Q: How does a small protein hold on to a site that combines an extended loop, with exposed backbone groups, and helices bearing charged, polar and oily side chains? The target is an Smr domain-containing protein from Anaerolineaceae, possibly just one domain of it, and the binder is a 75-residue minibinder.

Target sequence: MPKKQFTRELPKMNIEAGMPSLAEAIVRMNQFINTAQHSGMRVIKIIHGYGSSGVGGRLRSGLRQELAKRKQSGKIKDFIPGERFGVHEETLLYLHQYTQLKVDPDFSMNNPGITVILLH

Starting binder: DIDMPPDLYGGTIVSAKVERDGDIYRLRVRVRFDDGTEEEKERVEEVEVEDPEEERIQIKHNVFNIANKILDEAQ

Predicted complex (target, then binder):
Amino acid sequence: MPKKQFTRELPKMNIEAGMPSLAEAIVRMNQFINTAQHSGMRVIKIIHGYGSSGVGGRLRSGLRQELAKRKQSGKIKDFIPGERFGVHEETLLYLHQYTQLKVDPDFSMNNPGITVILLH
Amino acid sequence: DIDMPPDLYGGTIVSAKVERDGDIYRLRVRVRFDDGTEEEKERVEEVEVEDPEEERIQIKHNVFNIANKILDEAQ
Repeated sequence: MPKKQFTRELPKMNIEAGMPSLAEAIVRMNQFINTAQHSGMRVIKIIHGYGSSGVGGRLRSGLRQELAKRKQSGKIKDFIPGERFGVHEETLLYLHQYTQLKVDPDFSMNNPGITVILLH
Repeated sequence: DIDMPPDLYGGTIVSAKVERDGDIYRLRVRVRFDDGTEEEKERVEEVEVEDPEEERIQIKHNVFNIANKILDEAQ
């Protein structure tokens, strides 16, 4: 009865790989967003870290600031900080439109090192 | 064969193939790095998804994640 399934994970990119500058990380994220939009993906996930290192904490803050700008200009639908990705109002608002959210391994894991990006 | 976005940061998907044998899917993804070298990964899974549209979407997500894993490991 129980069977193996495809890994049910959102499309993701590890922005932190290679320890990029914030400027490089923004380029990576924006390219990922553009590629995903042109590919018809409606939701993606980025991994940016959050630790005490200057890379993780600075990437998280800077990338989320850029996402806020893109939301305000209408270039993305919204974004959900990983620590709010789960049974929180910010996520519950979108579950009916983005049914894949609830099956991702990071759902309800309070993972501040990721951010979920909702695309139109 | 799956139509995937070719342009990623650090490289390009040059092929993405799905081969089905009964309940088994073999996903084979090849990426060309910016320096012209290539890497390929294969992922074999047993499928239990009932909805054909969900299956198609999940295969696409898995191919994309395989490609990004190749690029991530090259860092």

A: It needs partners for the polar groups it takes out of water, and a close fit against the nonpolar ones. The starting binder sets its helix and third strand along the target's N-terminal stretch, while a loop near its own N-terminus meets a target helix. All structures and effects on binding here come from computer predictions, not measurements.

Q: What does P5R do in the binder's N-terminal loop?

A: Predicted binding is essentially unchanged. Proline rests against target T35 and S39, whereas arginine finds no lasting partner. Binder F64 picks up target T35 and binder N65 meets target P11, which may offset the loss. The starting design remains the baseline, the best so far, on which each mutant is built.

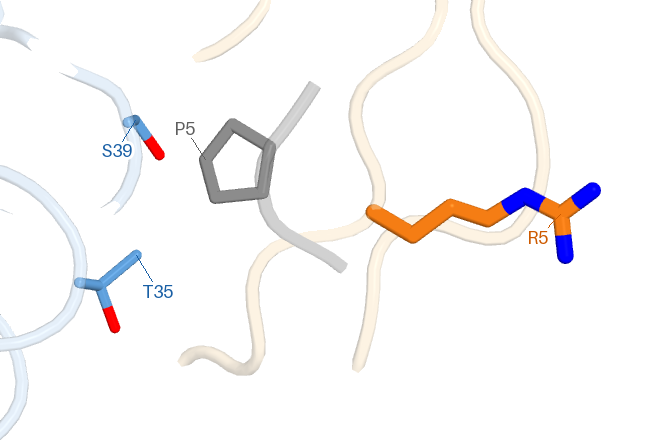
P5R near target T35 and S39, with the old side chain in gray, the new one in orange and target residues in blue. In every panel, a dashed line is a polar contact in that particular model; the discussion ignores those that don't recur across predictions.

Q: What about H61A, in the binder's helix?

A: The mutant ranks about level with the baseline and is not kept. Alanine touches target P11 just as histidine does, and contacts appear from binder F64 to target T35 and from binder N68 to target M13. The histidine ring seems dispensable.

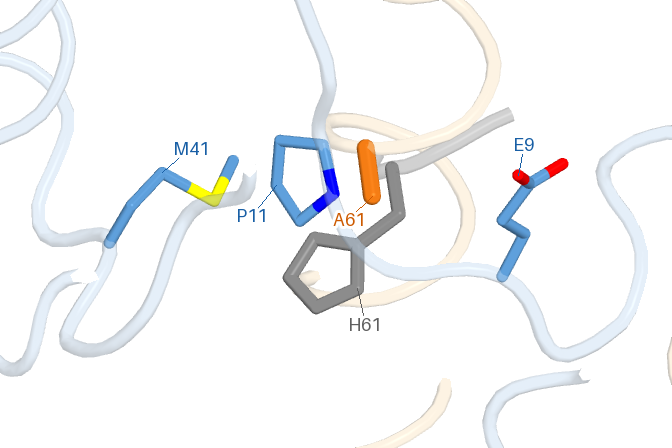
H61A beside target E9, P11 and M41.

Q: How does K60R+D72N fare, with both replacements in that helix?

A: It ranks far lower and is dropped. In the baseline, binder K60 hydrogen-bonds to the backbone of target S39, and binder D72 only grazes target N14 and A17. The mutant cannot be placed reliably on the target, so there are no new contacts to interpret, and neither replacement can be blamed alone.

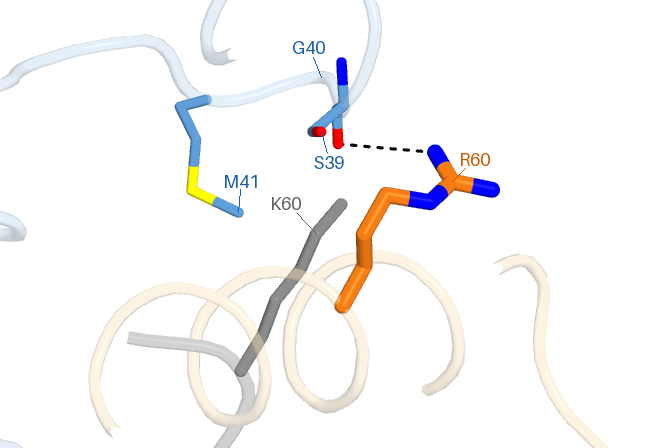
K60R with target S39, G40 and M41.

Q: And a charge reversal on the binder's third strand, E39K?

A: It makes no real difference to predicted binding. Neither glutamate nor lysine keeps in touch with the target, which probably explains why either charge is tolerated. The baseline keeps E39.

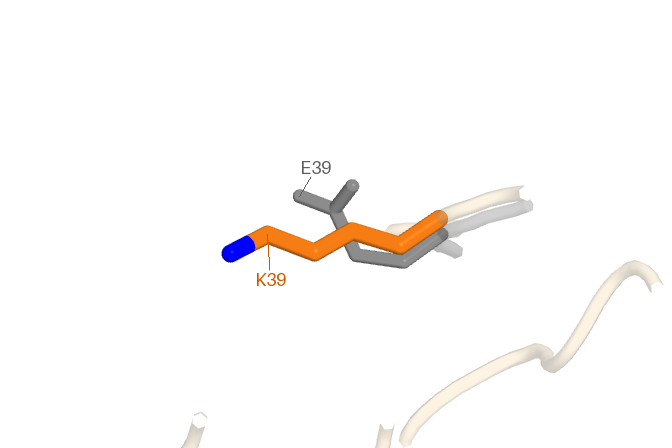
E39K, with no target residue near enough to show.

Q: What happens with D72E in the helix?

A: Predicted binding is improved. Where aspartate hardly reaches target N14 and A17, glutamate lies against both and hydrogen-bonds to N14. The charge is the same, so the likely benefit is the reach of an extra methylene. Among other changes, the backbone of binder L8 gains a hydrogen bond to target Q31, while binder R43 loses its bond to target T7. E72 enters the baseline.

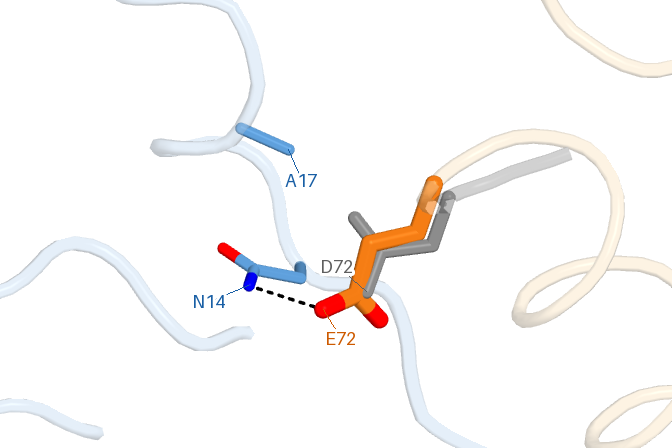
D72E next to target N14 and A17.

Q: D7W+V49W puts tryptophans into two binder loops. What follows?

A: The ranking hardly moves. Binder W7 keeps the backbone hydrogen bond that aspartate makes to target T35, adds a side-chain bond to it and leans on target H38. Binder W49 reaches target F6, where valine has no regular partner. However, the bond from binder L8 to target Q31 disappears. The added contacts bring no net predicted gain, and neither replacement is kept.

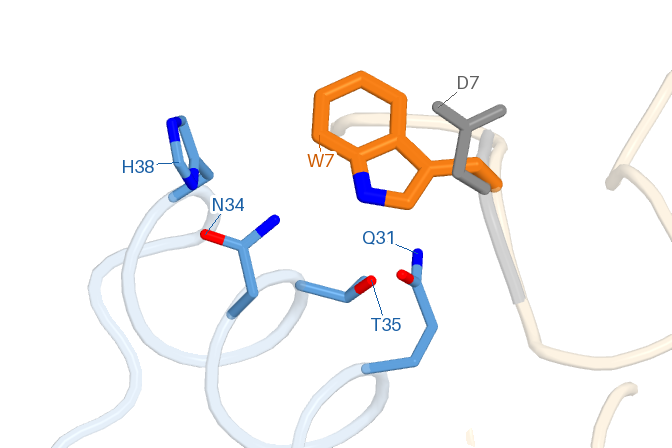
D7W among target Q31, N34, T35 and H38.

Q: Back in the helix, what does H61V give?

A: Predicted binding stays about the same. In this baseline, histidine touches target P11 and M41 and hydrogen-bonds to target Q100, while valine retains only P11. Binder K60 also loses target M41, and binder Q75 its bond to target R28. As with alanine, the ring appears to matter little, and the baseline stands.

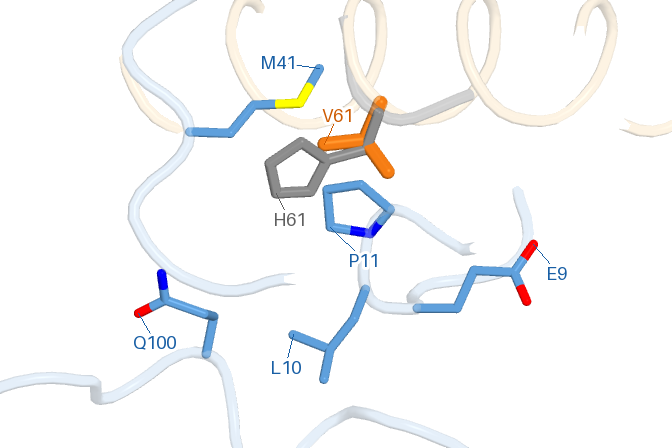
H61V with target E9, L10, P11, M41 and Q100.

Q: What is the effect of E55D, earlier in the helix?

A: It is predicted to destabilize the complex, so E55 stays. Neither side chain has a persistent target contact, which leaves the result without a direct explanation. The effect may be indirect: binder L8 loses its bond to target Q31 and binder H61 leaves target M41, although binder Y9 gains contact with Q31 and binder E50 forms a salt bridge with target R8.

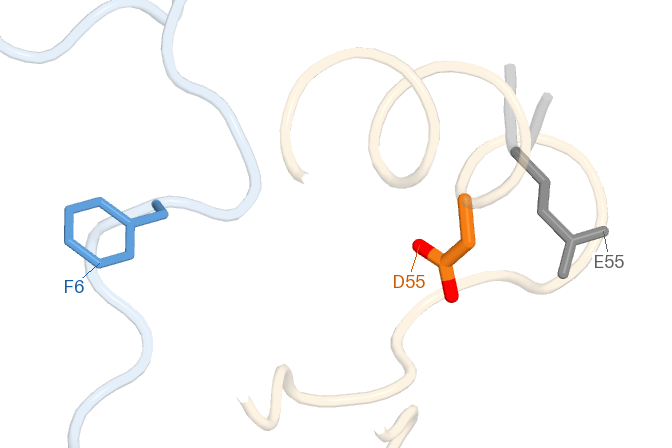
E55D shown with target F6.

Q: And E46A, on the third strand?

A: Predicted binding is unaffected, or nearly so. Glutamate has no settled partner in this baseline, and alanine merely brushes target K4, Q5 and F6. Binder H61 again loses target M41, so that loss need not be costly in itself. The replacement is left behind.

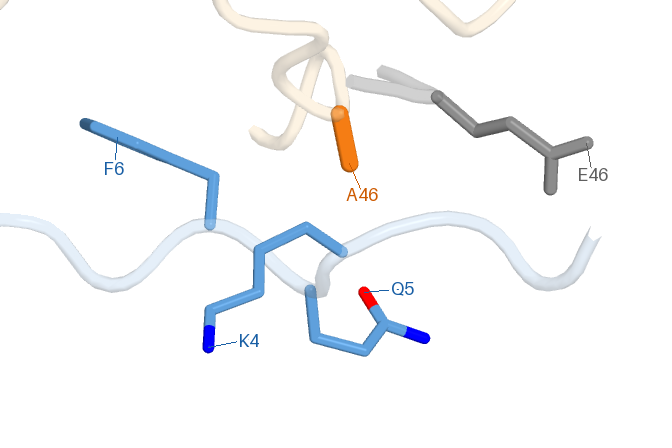
E46A alongside target K4, Q5 and F6.

Q: F64M exchanges one hydrophobic helix residue for another. How does it compare?

A: This mutant is predicted to bind more tightly. Phenylalanine sits against target T35, S39 and M41, whereas methionine contacts target F32 and M41. A flexible, unbranched side chain may fit this nonpolar patch better than a rigid ring. In the binder's loop, P5 also gains target H38 and L8 gains target T35. M64 joins E72 in the baseline.

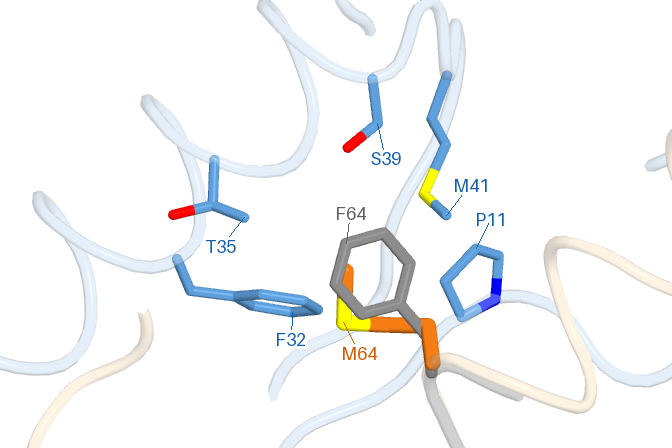
F64M amid target P11, F32, T35, S39 and M41.

Q: With M64 in place, how does H61V behave?

A: It again ranks about the same. This time valine matches histidine in touching both target P11 and M41. Elsewhere, binder R43 pairs with target E9, binder M64 meets target T35 and binder Q75 meets target G18, without net benefit. Modest nonpolar contact seems sufficient at position 61, and histidine stays.

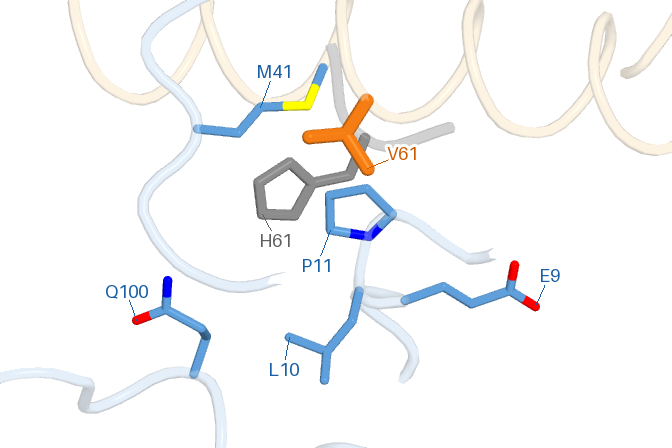
H61V in the M64 background, with target E9, L10, P11, M41 and Q100.

Q: What about Q75D, at the binder's C-terminus?

A: Predicted binding is reduced. Glutamine rests on target A17 and hydrogen-bonds to target R28. Aspartate makes a salt bridge with R28 but gives up A17. An exposed ion pair competes with water, and here it may not repay the lost contact. Q75 is retained.

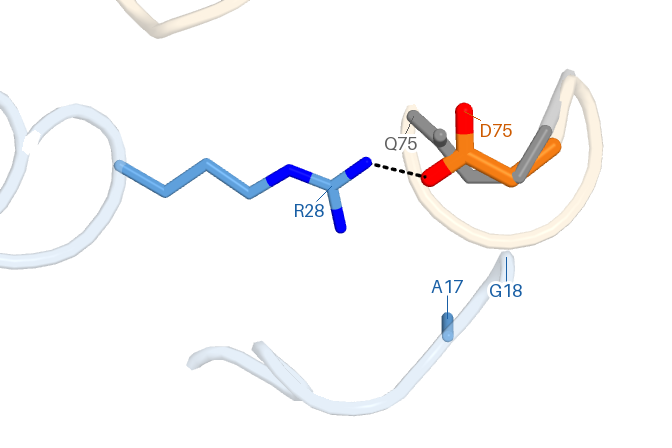
Q75D near target A17, G18 and R28.

Q: How does D7E do in the N-terminal loop?

A: There is no appreciable change in predicted binding. Both residues hydrogen-bond to target T35 through their own backbone, as tryptophan does, which probably explains the tolerance for different side chains. The baseline keeps D7.

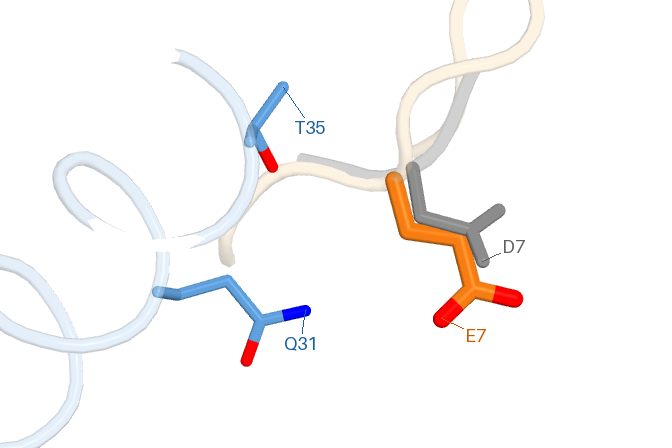
D7E beside target Q31 and T35.

Q: What does E72L do in the helix?

A: It is predicted to destabilize the complex severely and is discarded. Leucine still touches target N14 but cannot make glutamate's hydrogen bond to it. Nearby, binder Q75 loses both target A17 and its bond to target R28. Taken with aspartate, this suggests that position 72 needs both reach and a polar tip, perhaps also to hold the binder's end in place.

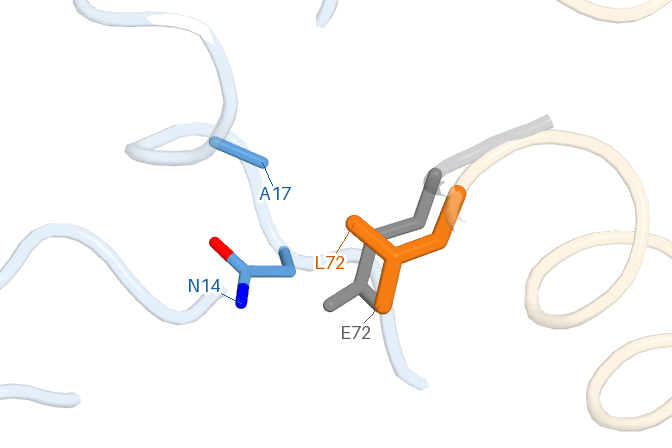
E72L with target N14 and A17.

Q: And two tyrosines in the helix, K60Y+N68Y?

A: Predicted binding falls sharply, and the baseline stands. Binder K60 bonds to the backbone of target S39 and lies against target M41, while binder N68 bonds to the backbone of target K12 and touches target M13. No trustworthy arrangement emerges for the mutant complex. Bulky rings could disrupt those backbone bonds, but their separate effects are unknown.

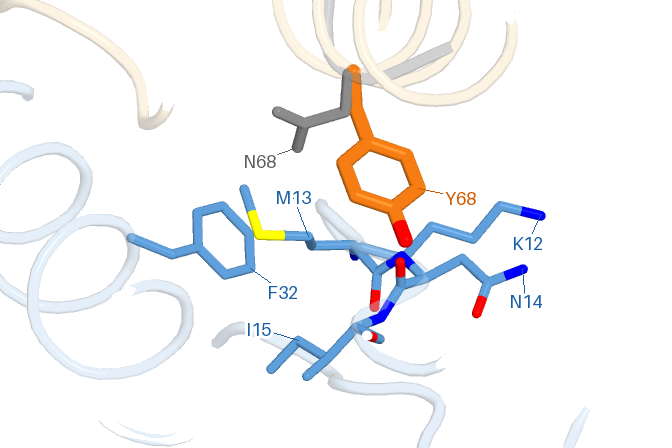
N68Y, overlaid on the earlier design's pose, with target K12, M13, N14, I15 and F32.

Q: What comes of P5R+K41V, pairing the loop replacement with one on the third strand?

A: The pair is predicted to stabilize the complex, and both are carried forward. Proline contacts target H38 and S39; arginine keeps H38 and hydrogen-bonds to S39 through its backbone, which unlike proline's has an amide hydrogen. Binder position 41 has no lasting target contact as lysine or valine, though valine generally suits strands. Binder E48 gains a bond to target Q5, and binder L8 leaves target T35. P5R alone is neutral in the starting design and K41V is never tested alone, so the credit belongs to the pair.

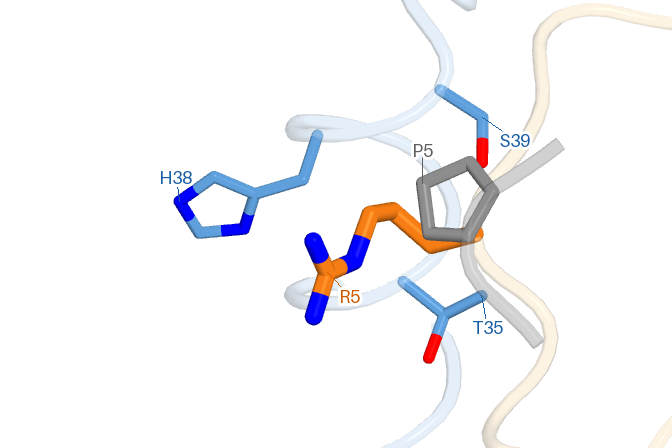
P5R beside target T35, H38 and S39.

Q: How does M4N+Y9E fare, both in the N-terminal loop?

A: The mutant is predicted to bind far more weakly and is not adopted. Binder Y9 hydrogen-bonds to target E24 and lies over target V27 and R28. Glutamate keeps only R28, forming a salt bridge with it, and might be repelled by E24. Binder M4 skims target S39 and M41, while asparagine skims target H38. The binder also shifts on the target, so its R5 loses H38 and S39, and its E48 loses target Q5. Removing the tyrosine is a plausible cause, but M4N may contribute.

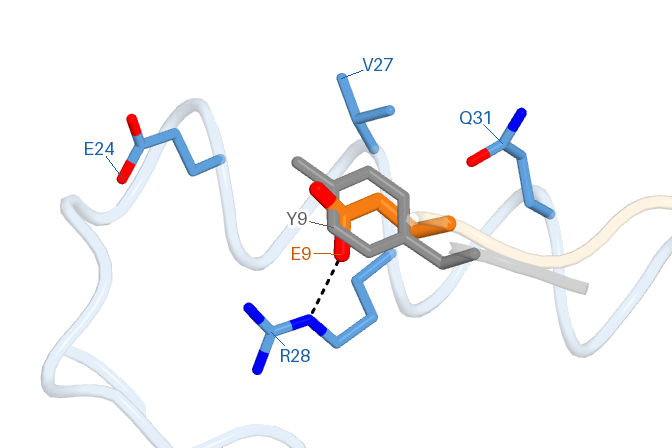
Y9E among target E24, V27, R28 and Q31.

Q: Which design is best overall?

A: It is the one carrying P5R+K41V+F64M+D72E, which ranks far higher than the start and has a confidently predicted interface.

Final binder: DIDMRPDLYGGTIVSAKVERDGDIYRLRVRVRFDDGTEEEVERVEEVEVEDPEEERIQIKHNVMNIANKILEEAQ

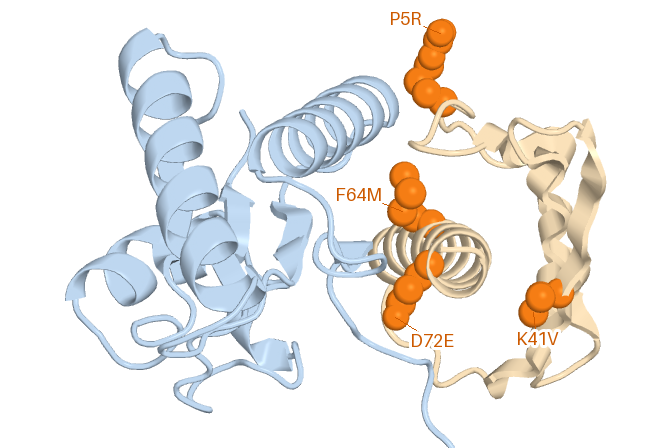
The whole final complex, with the target in pale blue, the binder in pale orange and side chains that differ from the start as orange spheres.

Q: What does this target want from a binder?

A: The predictions favor a helix whose polar side chains meet the target's backbone: binder Q58 at target T7 and E9, N65 at target L10 and K12, N68 at target K12, and K60 at target S39. Binder E45, Q58 and I59 cover target F6. These roles rest mainly on the modelled contacts, since none of those positions is replaced alone.

Single replacements favor flexible, nonpolar methionine at binder position 64 against target F32 and M41, a long hydrogen-bonding glutamate at 72 for target N14, and glutamine at 75 for target A17 and R28. In the binder's loop, the favored design has tyrosine at 9, and arginine at 5 accompanied by valine at strand position 41. Binder positions 7, 39, 46 and 61 tolerate the replacements tried.

The predictions argue against leucine at binder position 72, aspartate at 55, 72 or 75, and the paired changes K60R+D72N, K60Y+N68Y and M4N+Y9E. They also discourage trading a residue that both packs and hydrogen-bonds for a salt bridge to target R28.